Engineer: A tryptophan sits among clustered histidines at this site on a DinB family protein from Bacillaceae.

The target is: MTKTEIIQRYVRFNQWVQSLESLSDDEWLSPIKPGKWSIAEIIAHLTYWDRYFLKERYPKIKAGARLPRSIDVHVMNQRASLYAKNGVSKKEIIKEFLETRDLMIKAIHSRTEEELDATFYDRGYPDTLRKCLISFCEHDRHHKHQIEDSLQKTPEVEEMN

The starting minibinder is: MAAFLELFEERLDRFGVDDMKELREVFESFLFVVGKDDDDDDDKEVVKLLKKAFKQSKDVSEFRRQLQQMKDDEDEDEVR

A model of the two together, with the target as the first chain:
Amino acid sequence: MTKTEIIQRYVRFNQWVQSLESLSDDEWLSPIKPGKWSIAEIIAHLTYWDRYFLKERYPKIKAGARLPRSIDVHVMNQRASLYAKNGVSKKEIIKEFLETRDLMIKAIHSRTEEELDATFYDRGYPDTLRKCLISFCEHDRHHKHQIEDSLQKTPEVEEMN
Amino acid sequence: MAAFLELFEERLDRFGVDDMKELREVFESFLFVVGKDDDDDDDKEVVKLLKKAFKQSKDVSEFRRQLQQMKDDEDEDEVR
């Protein structure tokens, strides 16, 4: 994926998240499946991982860098979930996501194509900023599919039970 | 080798996979992002082992157990 294609994927995903403003509170706060996150928690989860990346990983990424081990995934996921459950409005969660993604897009713009492909190391495994950004696009797609599947099984269709 | 498996496990945890369909999709996207550009024979062997685990696993829990076993086997080889 080119730099432009990555930015276009982010812009399209941002538009889709913005459309979630129209969800009812029940749709927004209900778990997408029994025992799973709500849509609110998923959007907060994306924001928390973006903020972590921008603050703790992105500034360290350059040719030959050896990045420290990433934060424990379960710790980060729990932080995002607790935040989303603590009375924060749908409007505020979506606003914070979009603001963070604007910073991500600015960060992408600030790097040349060569800098996107500079090899760095995560626990000795080679990586690039381009690969990280593509991985974030796939993460977005994964959660979009989970959310859309949940909304197609809408609460407006009462189960005969 | 060990880092490859740890990175894949962290991706599974971050994505939150619920069934083997989602697990396969996340695995395939992981290989696309990180594995296609590497001519390292060690990575190719790990990918073969993961594909075998997919064929042998009926659900995510069974796959996770096989993934953990792969990590344990790598740790034994490195220590001994």

Analyst: Structures and outcomes here are all predictions, with no measured affinities behind them.

Engineer: The first trial is V17P, at a binder loop residue that grazes target H142. Is it predicted to improve on the start?

Analyst: No, it is a step backward. Proline makes no steady contact, and binder D13 and R14 lose backbone hydrogen bonds to target N77, H45 and H139. Its rigid ring probably distorts the neighbouring helix end.

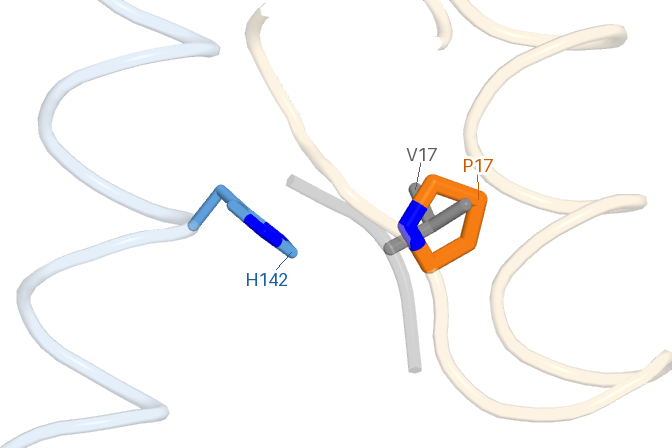
V17P beside target H142, with old side chains gray, new ones orange and target residues blue. Here and below, any dashes link polar atoms that lie close in one sampled model; the text counts only contacts that most of the models share.

Engineer: In the binder's first helix, D13 touches target V73 and hydrogen-bonds to H74 and N77. Loop residue G16 makes backbone bonds to target H142 and Q146. Is predicted binding better or worse after D13L with G16Q?

Analyst: Neither, it should be similar. Leucine keeps the packing and the N77 bond, while glutamine keeps the Q146 bond and meets target W37. New packing may offset the lost bonds.

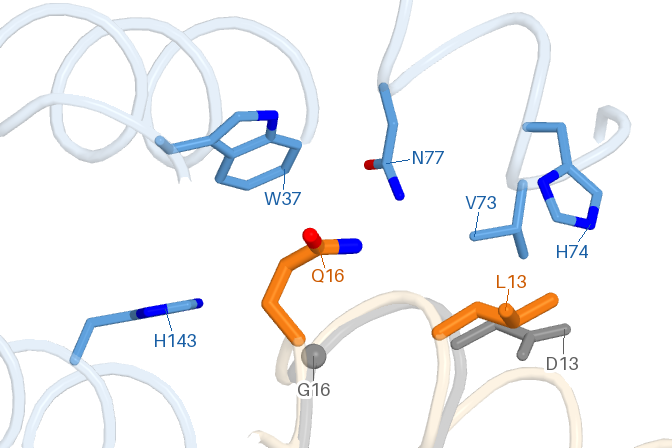
D13L and G16Q with target W37, V73, H74, N77 and H143.

Engineer: Also in that helix, E10 touches target V73 and pairs with R123, while R11 hydrogen-bonds to target S135. Weaker or stronger with E10R and R11Q?

Analyst: Predicted to be far weaker. Both new residues barely reach the target, and binder D13 loses H74 and N77. Arginine may be repelled by R123, though either substitution could be responsible.

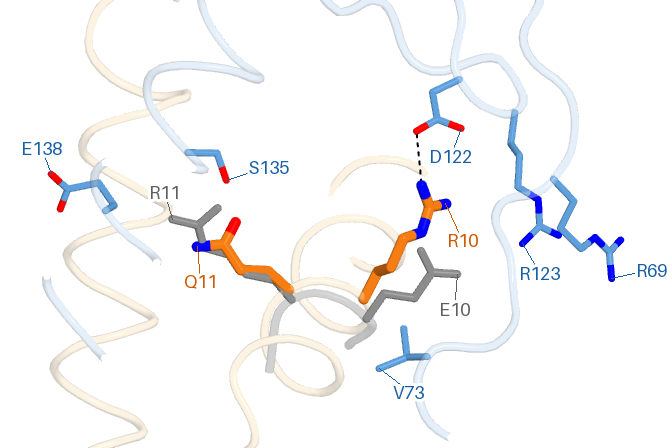
E10R and R11Q with target R69, V73, D122, R123, S135 and E138.

Engineer: The binder's terminal R80 has no steady target contact. Would I regret ordering R80Q?

Analyst: Not really; predicted binding is about unchanged. Glutamine also stays clear of the interface.

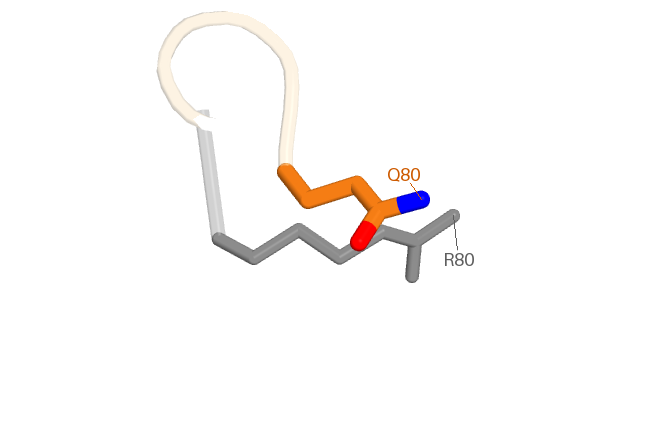
R80Q, with no target residue close enough to draw.

Engineer: E22, in the binder's second helix, rests against target H142. E22K would impair recognition. True?

Analyst: True, and severely, by prediction. No reliable bound arrangement emerges. Nearby target K33 and K36 may repel the lysine.

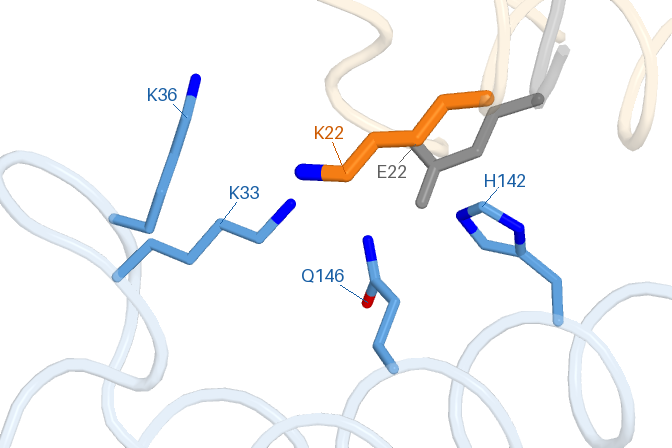
E22K with target K33, K36, H142 and Q146.

Engineer: L7, in the binder's first helix, lies against target Y125. Is L7S a predicted improvement?

Analyst: No, a setback. Serine loses that contact, and binder D43 loses its hydrogen bond to Y125, despite new salt bridges elsewhere. Serine is probably too small and polar to cover the ring.

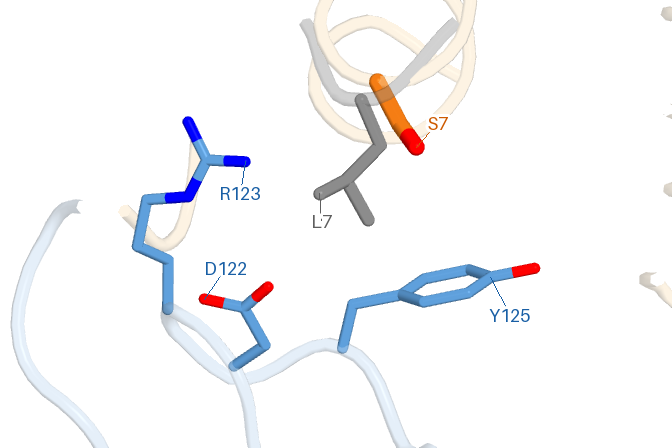
L7S with target D122, R123 and Y125.

Engineer: Binder V33, in the second helix, sits against target K131, I134 and S135. Better or worse after V33I?

Analyst: Better, as modelled. Isoleucine keeps those partners, and binder E22 gains a hydrogen bond to target Q146. The extra carbon probably fills this patch more snugly. V33I joins the working design.

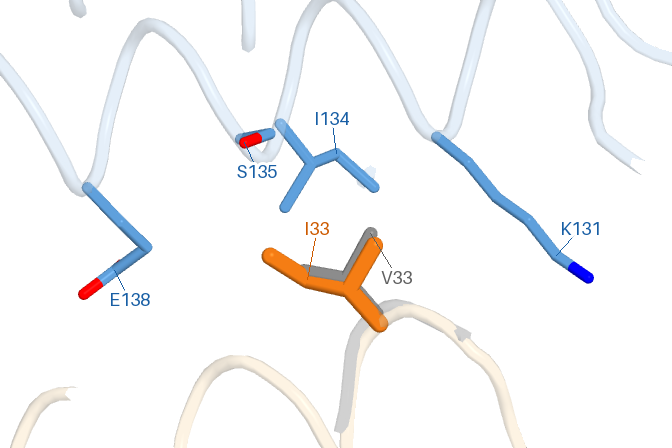
V33I with target K131, I134, S135 and E138.

Engineer: Binder E10 meets target V73 and R123, and binder E22 meets H142 and Q146. Weaker or stronger with E10Q and E22S?

Analyst: Much weaker in the prediction. Glutamine keeps V73 but loses the salt bridge, and serine hardly reaches H142. Backbone bonds to target N77, H139 and Q146 also go. Lost charge or lost reach could explain it.

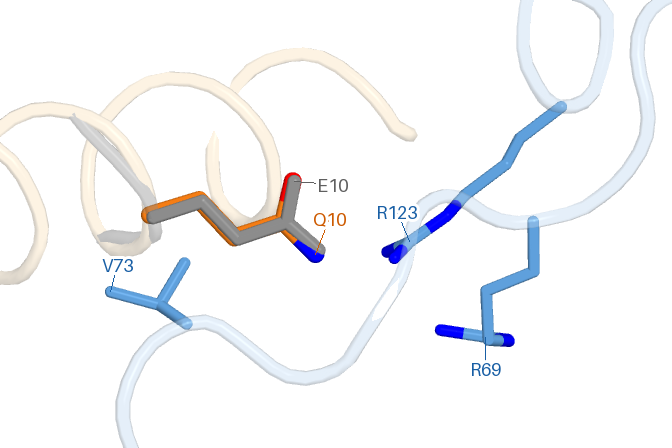
E10Q with target R69, V73 and R123.

Engineer: Now E10T with I33M, changing the binder's partner for target V73 and R123 and its partner for K131, I134 and S135. Would I regret that order?

Analyst: Probably; predicted binding is far worse. Threonine hydrogen-bonds to R123 but loses the salt bridge and V73, while methionine loses S135. Either may fit poorly, though every large loss involving position 10 removes its negative charge.

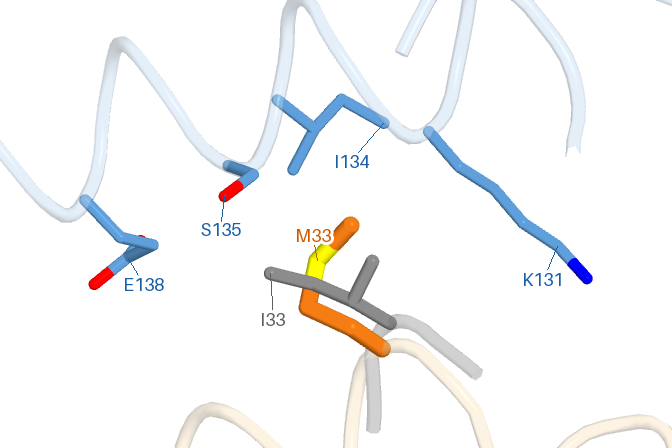
I33M with target K131, I134, S135 and E138.

Engineer: I33E alone, at that same binder contact with target K131, I134 and S135, would impair recognition. True?

Analyst: True, it is predicted to suffer. Glutamate makes a backbone bond with K131 and touches S135 but abandons I134, and binder R11 loses its S135 bond. A charge seems ill suited to this partly hydrophobic patch.

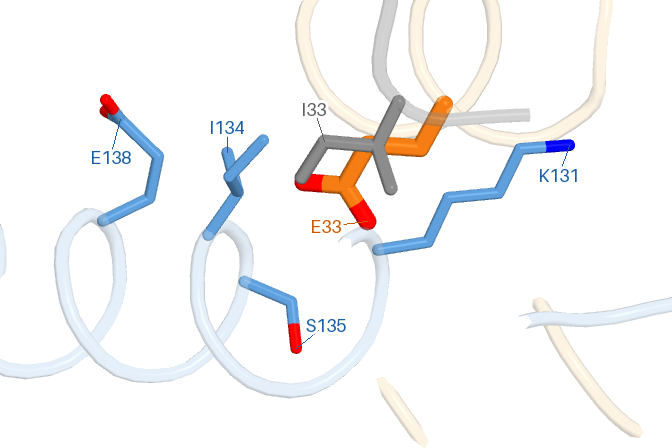
I33E with target K131, I134, S135 and E138.

Engineer: Binder L7 covers target Y125, and loop residue D18 pairs with target K36. Is L7G with D18N a predicted improvement?

Analyst: No, it falls behind. Glycine leaves Y125 and only brushes target R123. Asparagine touches K36 without the salt bridge. Lost ring packing would fit the L7S result, but the effects are not separated.

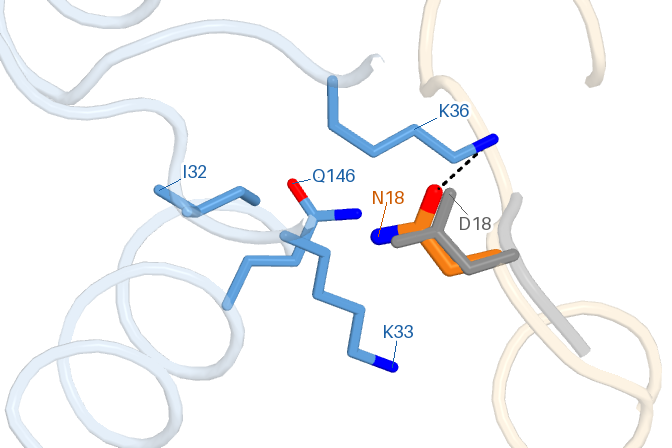
D18N with target I32, K33, K36 and Q146.

Engineer: Back to binder D13, against target V73, H74 and N77, and G16, bonded to H142 and Q146. Better or worse after D13S with G16N?

Analyst: Neither, the prediction is similar. Serine keeps V73 and the N77 backbone bond, while asparagine keeps Q146 and meets target W37. The H74 bond again looks dispensable in such a pairing.

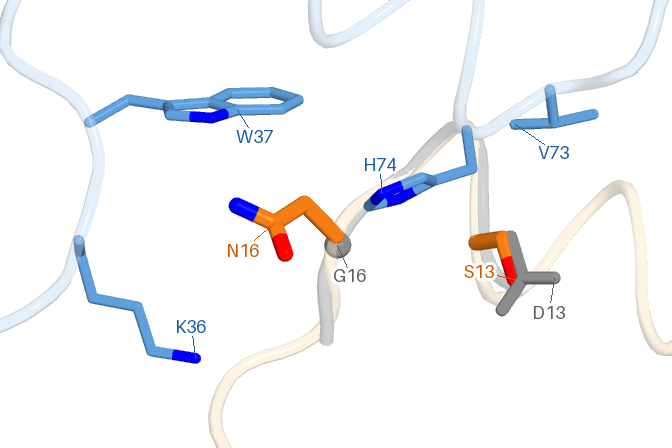
D13S and G16N with target K36, W37, V73 and H74.

Engineer: And D13H alone, at the same contact with target V73, H74 and N77: weaker or stronger?

Analyst: Weaker, as computed. Histidine still packs against V73 and H74 but loses both hydrogen bonds. Leucine and serine kept the N77 bond, so that may be what matters, though both came with substitutions at binder position 16.

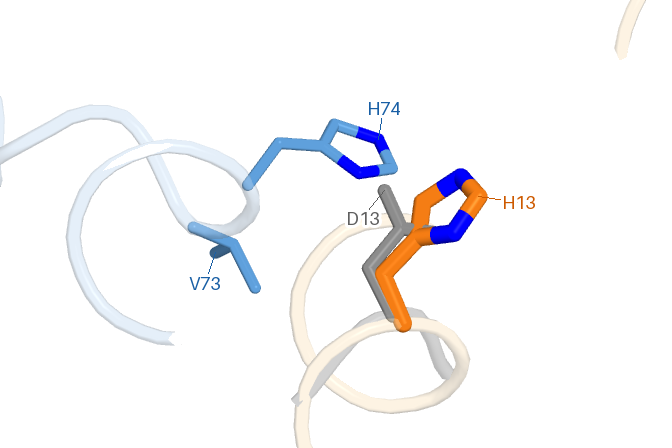
D13H with target V73 and H74.

Engineer: In the binder's first helix, E6 pairs with target R69 and R123, and L7 covers Y125. Would I regret E6M with L7E?

Analyst: Probably; predicted binding drops sharply. Methionine finds no steady contact, and the new glutamate pairs with R123 instead of covering Y125. Binder R14 also loses its H139 bond. One relocated charge apparently cannot replace what the pair provided.

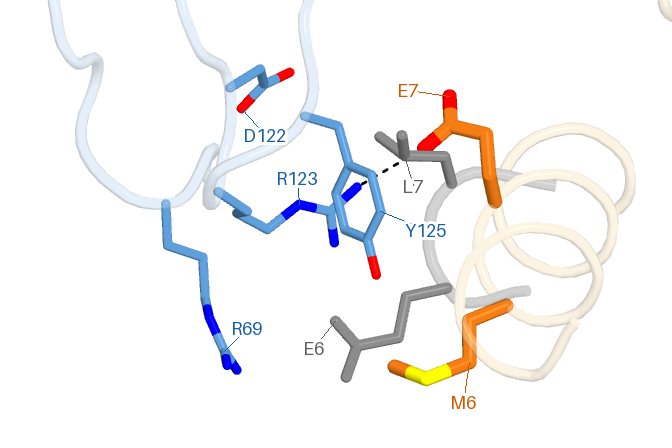
E6M and L7E with target R69, D122, R123 and Y125.

Engineer: Binder R14, near the end of that helix, lies against target W49 and H139, with backbone bonds to H45 and H139. R14M would impair recognition. True?

Analyst: Not true; predicted recognition stays steady. Methionine keeps all those contacts, suggesting that the backbone and a long carbon chain matter more than the charge.

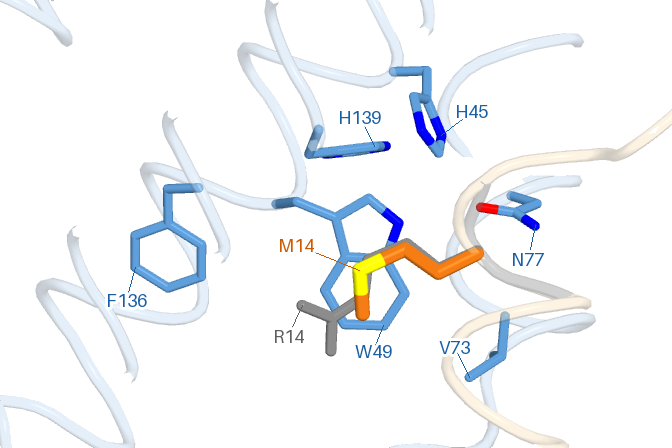
R14M with target H45, W49, V73, N77, F136 and H139.

Engineer: In the binder's loops, D18 pairs with target K36, while D59 has no steady contact. Is D18H with D59T a predicted improvement?

Analyst: Yes. Histidine gives up the salt bridge but packs against target I32, K33, K36 and Q146, and threonine stays off the target. Broader packing is a plausible cause, although neither substitution is isolated. Both enter the working design.

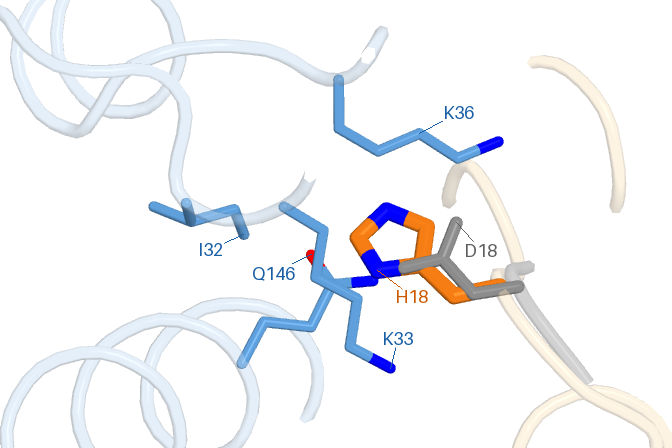
D18H with target I32, K33, K36 and Q146.

Engineer: Binder L7 covers target Y125, and E22 holds H142 and Q146. Better or worse after L7P with E22M?

Analyst: Far worse by prediction, with no trustworthy bound structure to read contacts from. Proline may break the first helix, and methionine lacks glutamate's polar tip.

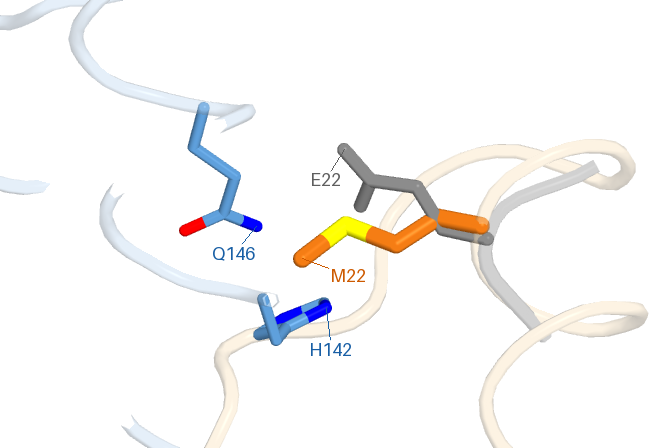
E22M with target H142 and Q146, the variant laid onto the earlier design's pose.

Engineer: Which design comes out best?

Analyst: The one carrying V33I, D18H and D59T, predicted to bind better than the start, with a confidently modelled interface.

Its sequence is: MAAFLELFEERLDRFGVHDMKELREVFESFLFIVGKDDDDDDDKEVVKLLKKAFKQSKTVSEFRRQLQQMKDDEDEDEVR

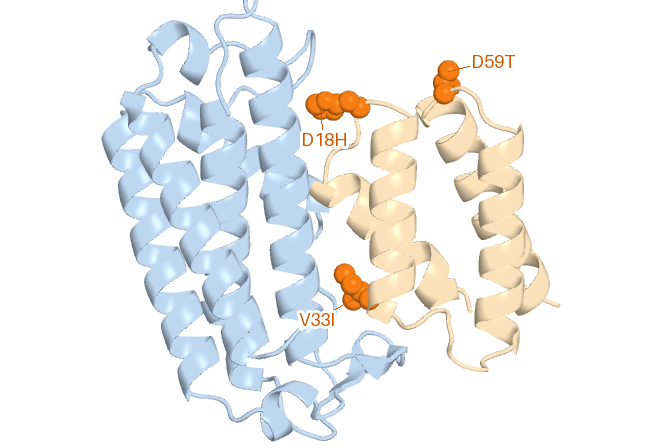
The final complex, with the target pale blue, the binder pale orange and side chains that differ from the start as orange spheres.

Engineer: What does this target want from a binder?

Analyst: The predictions favor hydrophobic packing flanked by well-placed acids. Binder L7 covers target Y125 alongside F4 and V34, and isoleucine at binder position 33 suits the patch around target I134. Glutamates at binder positions 6 and 10 face the target's arginines, and E22 meets H142 and Q146, though the evidence for 6 and 10 comes from paired substitutions.

Binder residues 13 to 16 supply backbone bonds to the histidine cluster, N77 and Q146, with F15 packed against the histidines. Position 14 accepts arginine or methionine beside target W49, and histidine at 18 is favored in company with T59.

The predictions argue against proline at binder position 17, histidine at 13, small or polar residues at 7, glutamate at 33, and removing or reversing the charges at 10 and 22.